User: How can a binder grip a site where exposed strand backbone and greasy side chains lie among charges of both signs? The target is a bacterial toxin and the binder a nanobody.

Target: MTRWDPEKNKRLKRGRGVSFEELMAAEVLVECEHPVRHNQGMLLVLLNDYVWVIPFVDDGGEMFLKTAFPSRKYTKRLLRGESL

Starting nanobody: QVQLQESGGGLVQPGGSLRLSCAASGFTVSDYQLSWVRQAPGEGREWVSWITYRLNRIYYARSVKGRFTIARDNVKNTLYLLMDSLKSDDTAVYYCARVQMPFDSYEPHYHWGQGTQVTVSS

Structure prediction before any mutation:
């Protein structure tokens, strides 16, 4: 199950034009965890022609989404047909 | 020690079927995103299919959707790619890959197998 802070979600939609609902409905390119801190990880998703990075933590066995930011670096890689 | 060993490739006629296997050691397949990636001679890598592990989502490249099926077998700790309706354009070396986050960045890191050759010819 996936959760987030509702107030962060509102700020994200106002400030960056995306919500966590939209991001979770998008194509997931990468889902992986930190190699040492196994309660931390990230998602890379493709939404509106941009790659978004979504750091998360494990919270009671659920994925808690912390924030989301676009990545020009990964967006360029994807447009060139490269591995992320 | 993380290891991925692909097998099941071979020579097959157009319209044929193959099942590729990726035996994993040093990690549990259900704890990571796993992918099938292929590379034809003189071409770049193409991400064929991948399966996430927390969200449990399955994705396919448009070129293989409806013909290929990715699956995990948690008992055998193995990833499969079931390939049906094979075409000459599917000829490539097929690799299994595991993705992981590095210590200090959001740059994905991949562990790759050695690959298995699939050749589709009349």
């Amino acid at each position: 199950m996936t959760r987030w802070d509702p107030e962060k979600n509102k700020r994200l939609k106002r400030g960056r034009g995306v919500s966590f609902e939209e991001l979770m409905a998008a194509e997931v390119l990468v889902e992986c965890e930190h190699p040492v801190r196994h309660n931390q990880g990230m998602l890379l998703v493709l939404l509106n022609d941009y790659v978004w990075v979504i750091p998360f933590v494990d919270d009671g066995g659920e994925m808690f989404l912390k924030t989301a930011f676009p990545s020009r670096k990964y967006t360029k890689r994807l447009l060139r047909g490269e591995s992320l | 020690q993380v290891q991925l060993q692909e097998s099941g490739g071979g020579l097959v006629q157009p319209g044929g079927s193959l099942r590729l296997s990726c035996a994993a050691s040093g990690f549990t397949v259900s704890d990571y995103q796993l992918s099938w990636v292929r590379q034809a001679p003189g071409e770049g890598r193409e991400w064929v299919s991948w399966i996430t592990y927390r969200l449990n989502r399955i994705y396919y490249a448009r070129s293989v959707k409806g013909r290929f099926t990715i699956a995990r077998d948690n008992v055998k700790n193995t990833l499969y790619l079931l390939m049906d309706s094979l075409k000459s354009d599917d000829t490539a070396v097929y690799y299994c890959a595991r993705v992981q986050m590095p210590f200090d960045s959001y740059e994905p890191h991949y562990h790759w197998g050695q690959g298995t050759q699939v050749t589709v010819s009349s």

Reply: It has to cover the greasy parts while finding partners for the polar groups it takes out of water. None of these nanobodies has been made or assayed; structures and outcomes alike are computed. Numbering runs sequentially along each chain, with no antibody scheme.

User: In the binder's CDR2 loop, Trp50 hydrogen-bonds to target Val28's backbone, and Tyr53 lies against target Glu31 and Glu33. Do tyrosine in place of Trp50 and arginine in place of Tyr53 make a better binder?

Reply: No, a worse one is predicted. Tyr50 keeps the bond and Arg53 pairs with target Glu33, but the distant CDR3 loop loses contacts with target Tyr74, Arg77 and Leu84. Neither replacement can be blamed alone.

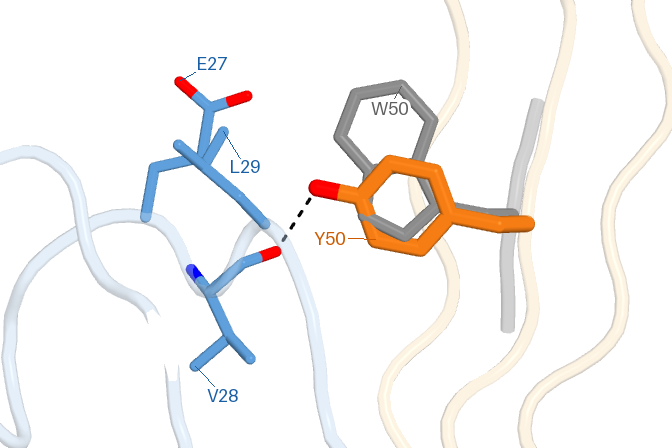
Tyrosine (orange, new) in place of Trp50 (gray, old), beside target Glu27, Val28 and Leu29 (blue). Throughout, dashed lines are the polar contacts of just the one model drawn; the text counts only contacts that most of the models share.

User: In CDR3, Phe103 touches target Val36, and its backbone bonds to target His34. Does serine in place of Phe103 tighten or loosen the modelled complex?

Reply: It loosens it greatly. No reliable pose emerges, so contacts cannot explain why.

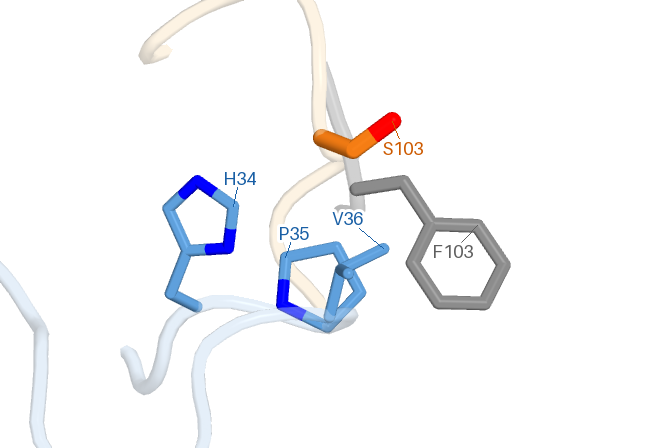
Serine in place of Phe103, with target His34, Pro35 and Val36.

User: Binder Arg54 forms salt bridges with target Glu33 and Asp58, while Gln100 rests on target Pro35. With histidine in place of Arg54 and valine in place of Gln100, is the binder less sticky?

Reply: Yes, far less sticky in the prediction. Val100 still meets the proline, but His54 moves to target His38 and bridges neither acid. Lost charge is a plausible cause, though this mutant cannot separate the replacements.

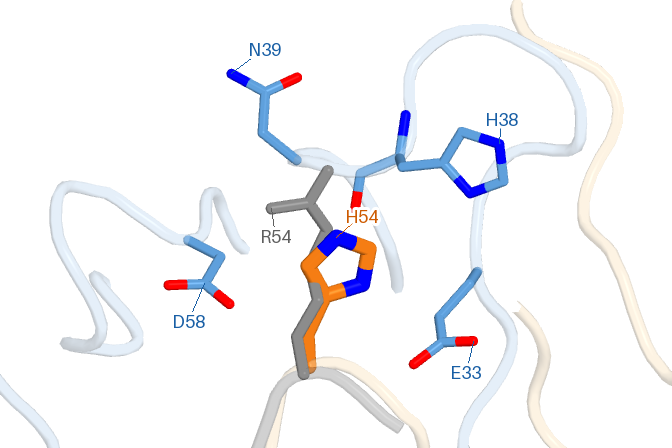
Histidine in place of Arg54, the old binder overlaid on the new pose, with target Glu33, His38 and Asp58.

User: Binder Glu107 pairs with target Lys73 and Arg77. Should tryptophan in place of Glu107, together with tyrosine in place of Trp50, be avoided?

Reply: Yes, predicted binding drops sharply. Tyr50 again keeps its backbone bond, while Trp107 lies against both basic residues without offsetting their charge. That probably hurts, but the tyrosine may contribute.

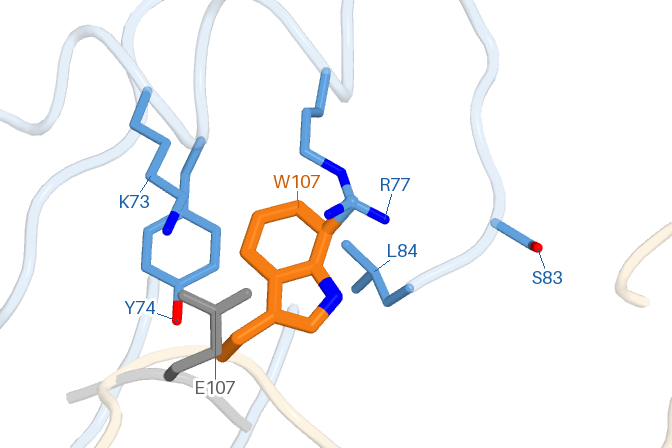
Tryptophan in place of Glu107, with target Lys73, Tyr74 and Arg77.

User: Back to Gln100 and Phe103, which cover target Pro35 and Val36. Do glycine in place of Gln100 and alanine in place of Phe103 improve the binder?

Reply: Yes, the prediction improves, and this mutant becomes the running best. Gly100 only grazes target Cys32, and Ala103 keeps the backbone bond to target His34. The contacts, mostly reduced, do not explain the gain, and the credit belongs to the pair.

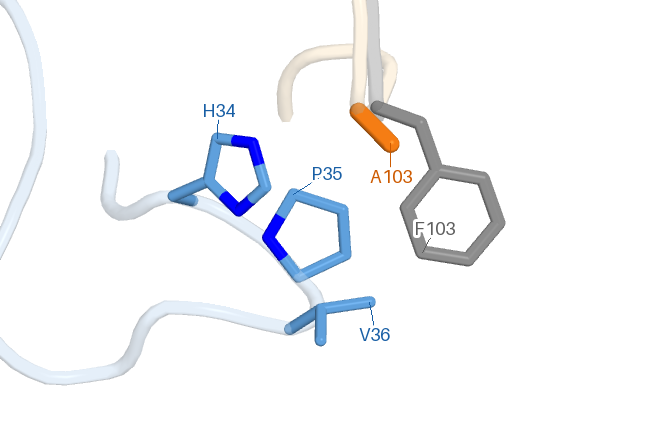
Alanine in place of Phe103, with target His34, Pro35 and Val36.

User: On that background, Pro102 just brushes target Pro35. Does aspartate in place of Pro102 tighten or loosen the complex?

Reply: It tightens the modelled complex and is carried forward. Asp102 merely skims target His34 and Pro35, so the benefit may come from freeing the loop of proline's backbone constraint.

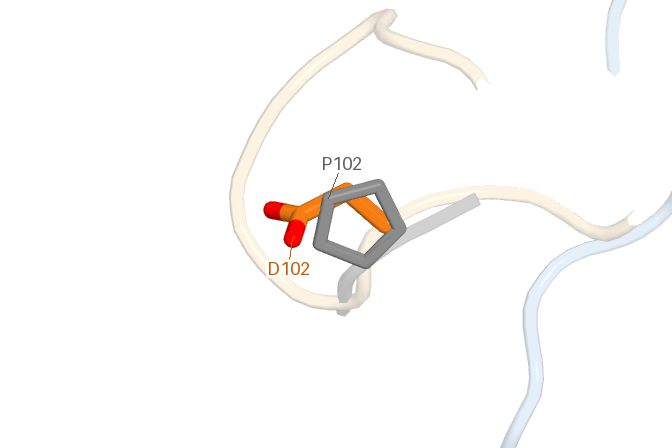
Aspartate in place of Pro102, with no target residue near enough to draw.

User: Binder Tyr106 now sits against target Met42, Val53, Pro55 and Phe69. Does glycine in place of Tyr106 reduce stickiness?

Reply: Yes, predicted stickiness falls steeply, and no dependable pose remains. Removing the side chain may both leave a gap and make the loop too flexible.

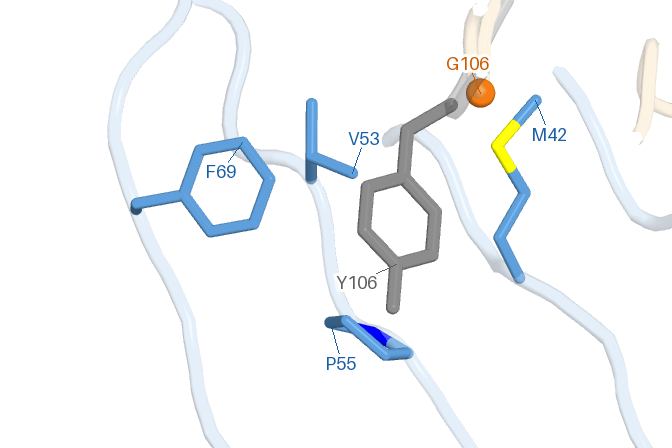
Glycine in place of Tyr106, overlaid on the earlier pose, with target Met42, Val53, Pro55 and Phe69.

User: Binder Tyr53 leans on target Glu31 and hydrogen-bonds to target Glu33. Should asparagine in place of Tyr53 be avoided?

Reply: Yes, computed binding is much weaker. Asn53 retains only a backbone bond to target Glu31, and binder Ala103 loses its bond to target His34. Asparagine is probably too short to stand in for the ring.

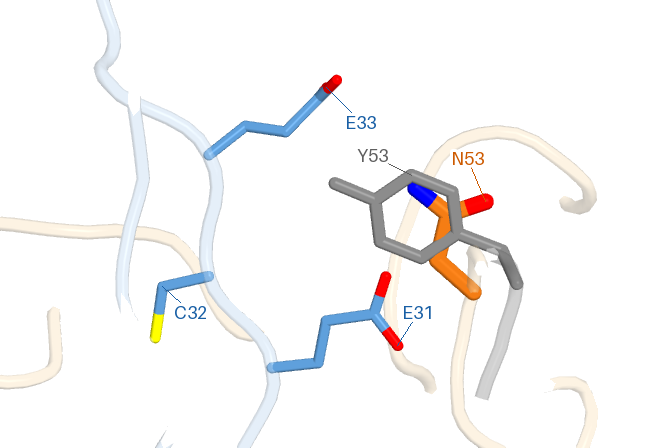
Asparagine in place of Tyr53, with target Glu31, Cys32 and Glu33.

User: Binder Thr52 nestles against target Val28 and Glu31. Does arginine in place of Thr52 make a better binder?

Reply: No, a far worse one is predicted, with no trustworthy pose. Despite the nearby acid, there may be no room for so long a side chain.

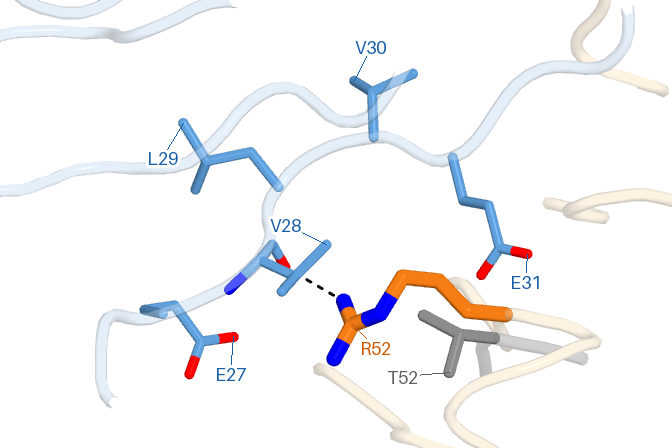
Arginine in place of Thr52, along target Glu27 to Glu31.

User: Binder Tyr59 covers target Glu27 and Val28 and bonds to the valine's backbone. Does histidine in place of Tyr59 tighten or loosen the complex?

Reply: It loosens the modelled complex. His59 hydrogen-bonds to target Glu27 but gives up the valine, suggesting that the smaller ring cannot reach it.

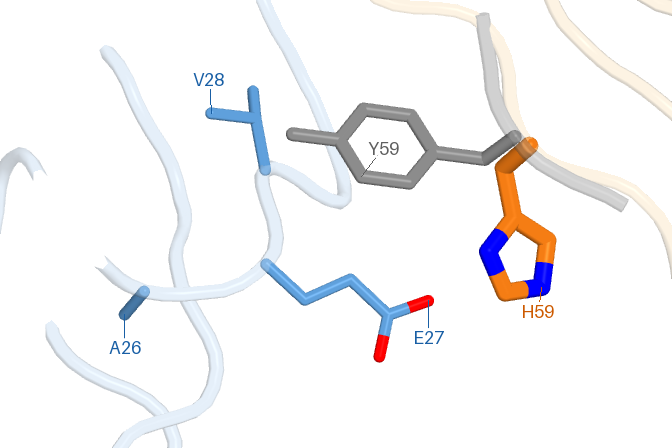
Histidine in place of Tyr59, with target Ala26, Glu27 and Val28.

User: Besides bridging its acids, binder Arg54 touches target Glu31, Phe56 and Met63. With lysine in place of Arg54, is the binder less sticky?

Reply: Yes, far less by prediction, and its placement becomes uncertain. Charge alone seems insufficient: arginine's flat, branched tip can probably engage both acids in a way lysine's amine cannot.

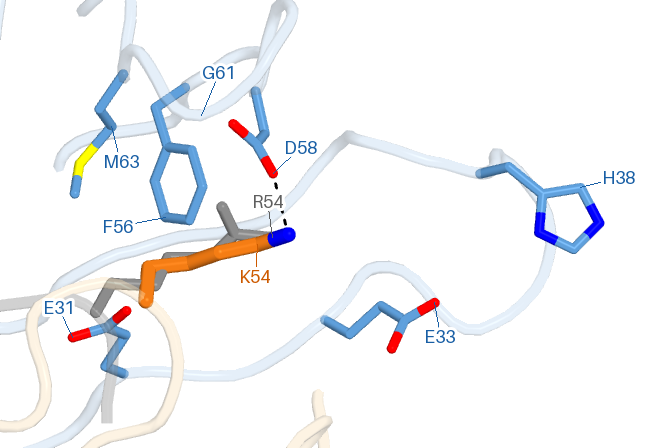
Lysine in place of Arg54, with target Glu31, Glu33, Phe56, Asp58 and Met63.

User: Binder Met101 fits among target Cys32, Glu33, His34, Gly41 and Met42, while Asp102 skims target His34 and Pro35. Should phenylalanine in place of Met101 plus histidine in place of Asp102 be avoided?

Reply: Yes, expected binding drops greatly. Phe101 trades target Gly41 for Pro35, and His102 makes no lasting contact. A rigid ring may fit less well than flexible methionine, but losing the aspartate could matter too.

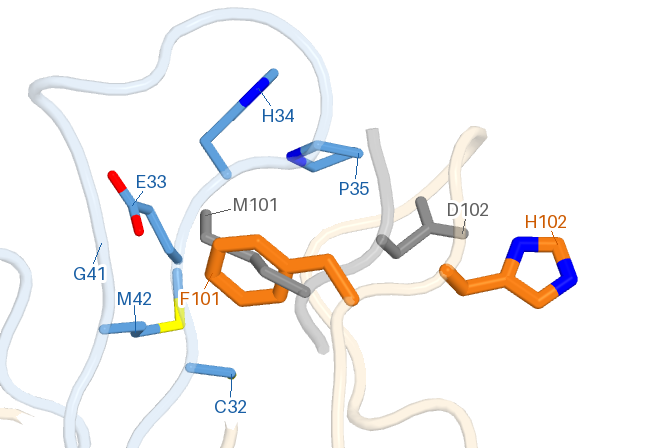
Phenylalanine in place of Met101 and histidine in place of Asp102, with target Cys32 to Pro35, Gly41 and Met42.

User: Binder Ala103 touches target Pro35 and bonds through its backbone to target His34. Does serine in place of Ala103 improve the binder?

Reply: No, it is predicted to be about the same, so alanine stays. Ser103 loses the proline contact but keeps the bond. Since serine is so costly in the starting nanobody, its effect apparently depends on the neighbors at 100 and 102.

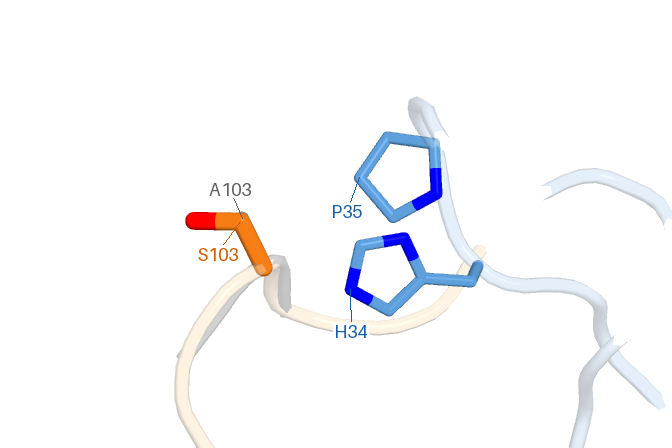
Serine in place of Ala103, with target His34 and Pro35.

User: Tyr59 still lies over target Glu27 and Val28. Does arginine in place of Tyr59 tighten or loosen the modelled complex?

Reply: It loosens it greatly. Arg59 hardly reaches target Glu27 and forms no salt bridge, and binder Ala103 loses its backbone bond. As with histidine, abandoning target Val28 is a likely cost.

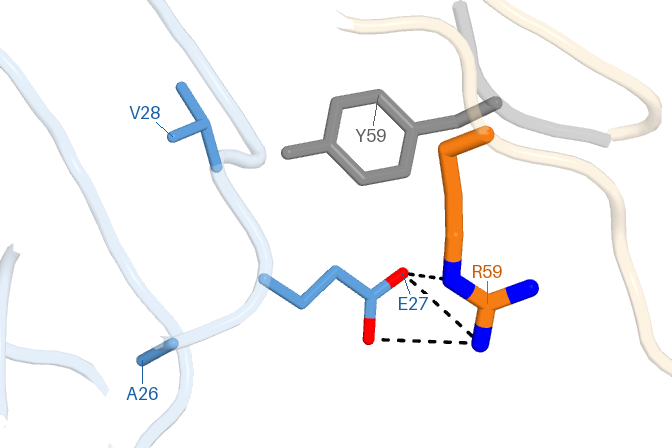
Arginine in place of Tyr59, with target Ala26, Glu27 and Val28.

User: Tyr53 still contacts target Glu31 and Glu33. Is the mutant with tryptophan in place of Tyr53 less sticky?

Reply: No, about equally sticky in the model, and tyrosine stays. Trp53 also reaches target Cys32 and Phe56, but binder Arg54 loses that phenylalanine and its salt bridge to target Glu33. Gains and losses may cancel.

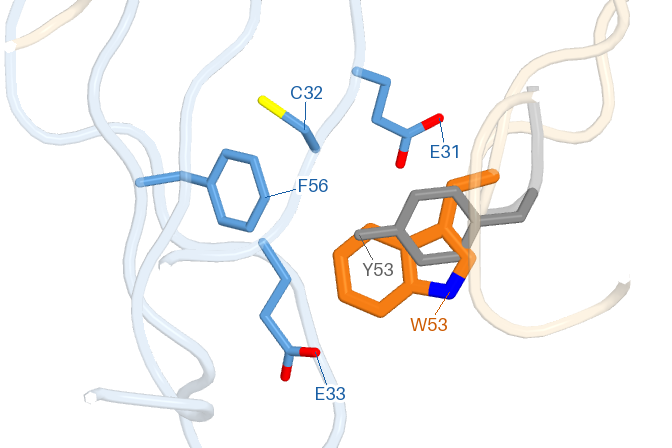
Tryptophan in place of Tyr53, with target Glu31, Cys32, Glu33 and Phe56.

User: In CDR2, Arg57 bonds to the backbones of target Met24 and Ala26 and touches target Val28. Should lysine in place of Arg57 be avoided?

Reply: No, it boosts predicted binding and joins the running best. Lys57 keeps only the bond to target Met24, so the contacts do not account for the improvement.

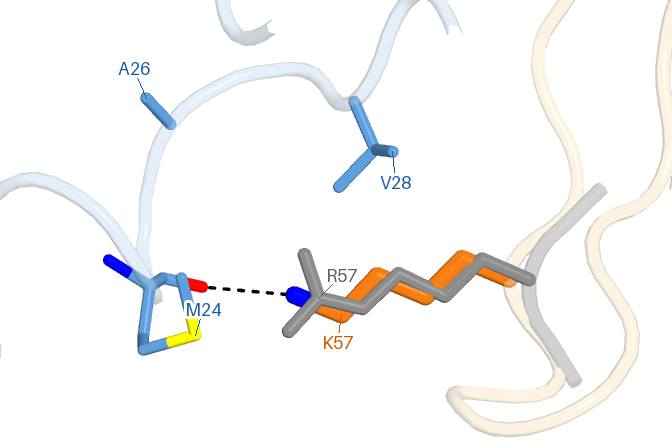
Lysine in place of Arg57, with target Met24, Ala26 and Val28.

User: In this running best, Tyr106 rests on target His34 and hydrogen-bonds to target Arg37. Does glutamate in place of Tyr106 make a better binder?

Reply: No, the prediction is little different, so tyrosine remains. Glu106 still meets the histidine and forms a salt bridge with the arginine. Unlike glycine, it offers a side chain able to serve both, which may be enough.

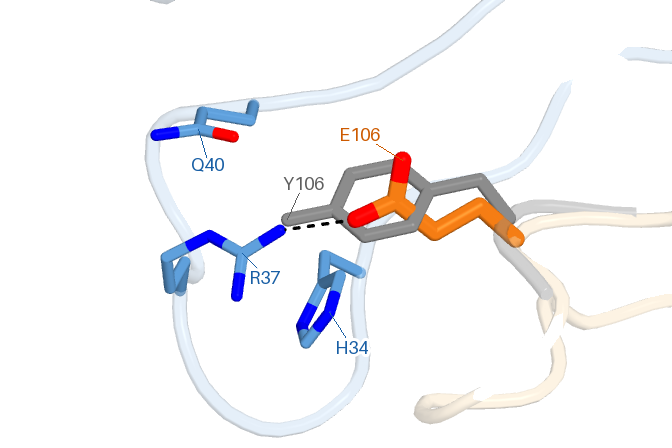
Glutamate in place of Tyr106, with target His34, Arg37 and Gln40.

User: The binder's Leu34, in CDR1, has no persistent target contact. Does methionine in place of Leu34 tighten or loosen the complex?

Reply: Neither; modelled binding is essentially unchanged, and leucine stays. Met34 also makes no lasting contact, which probably explains the indifference.

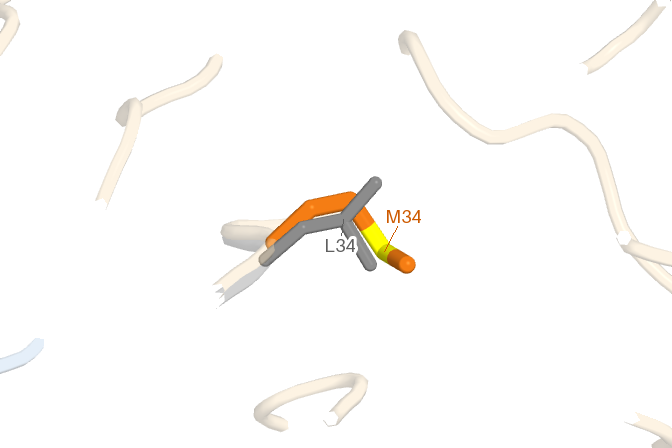
Methionine in place of Leu34, with no target residue near enough to draw.

User: Which design is best overall?

Reply: The one carrying Lys57, Gly100, Asp102 and Ala103. It is predicted to bind far better than the start, with a confidently modelled interface.

Its sequence: QVQLQESGGGLVQPGGSLRLSCAASGFTVSDYQLSWVRQAPGEGREWVSWITYRLNKIYYARSVKGRFTIARDNVKNTLYLLMDSLKSDDTAVYYCARVGMDADSYEPHYHWGQGTQVTVSS

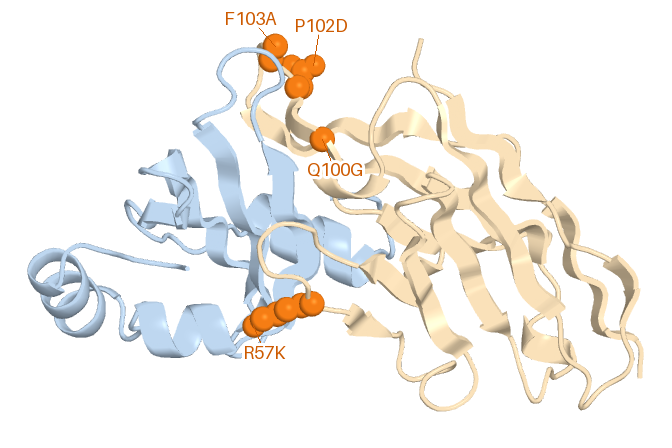
The whole final complex, target pale blue and binder pale orange, with side chains that differ from the start as orange spheres.

User: What does this target want from a binder?

Reply: The predictions favor hydrogen bonds along the target strand from Val28 to Glu31, supplied by binder Gln33, Trp50, Tyr59 and the backbone of residues 53 to 55. Around these, they prefer compact threonine at 52, a large aromatic ring at 53, arginine at 54 for target Glu33 and Asp58, lysine at 57 and tyrosine at 59.

In CDR3, the favored design sets Met101 and Pro108 against target Met42, and Glu107 against target Lys73 and Arg77. Glycine at 100 together with alanine at 103 is preferred, as is aspartate at 102, while 106 accepts tyrosine or glutamate.

The predictions disfavor arginine at 52, asparagine at 53, lysine at 54, histidine or arginine at 59, and glycine at 106. Near this target's acids, positive charge appears useful only when the side chain's shape also fits.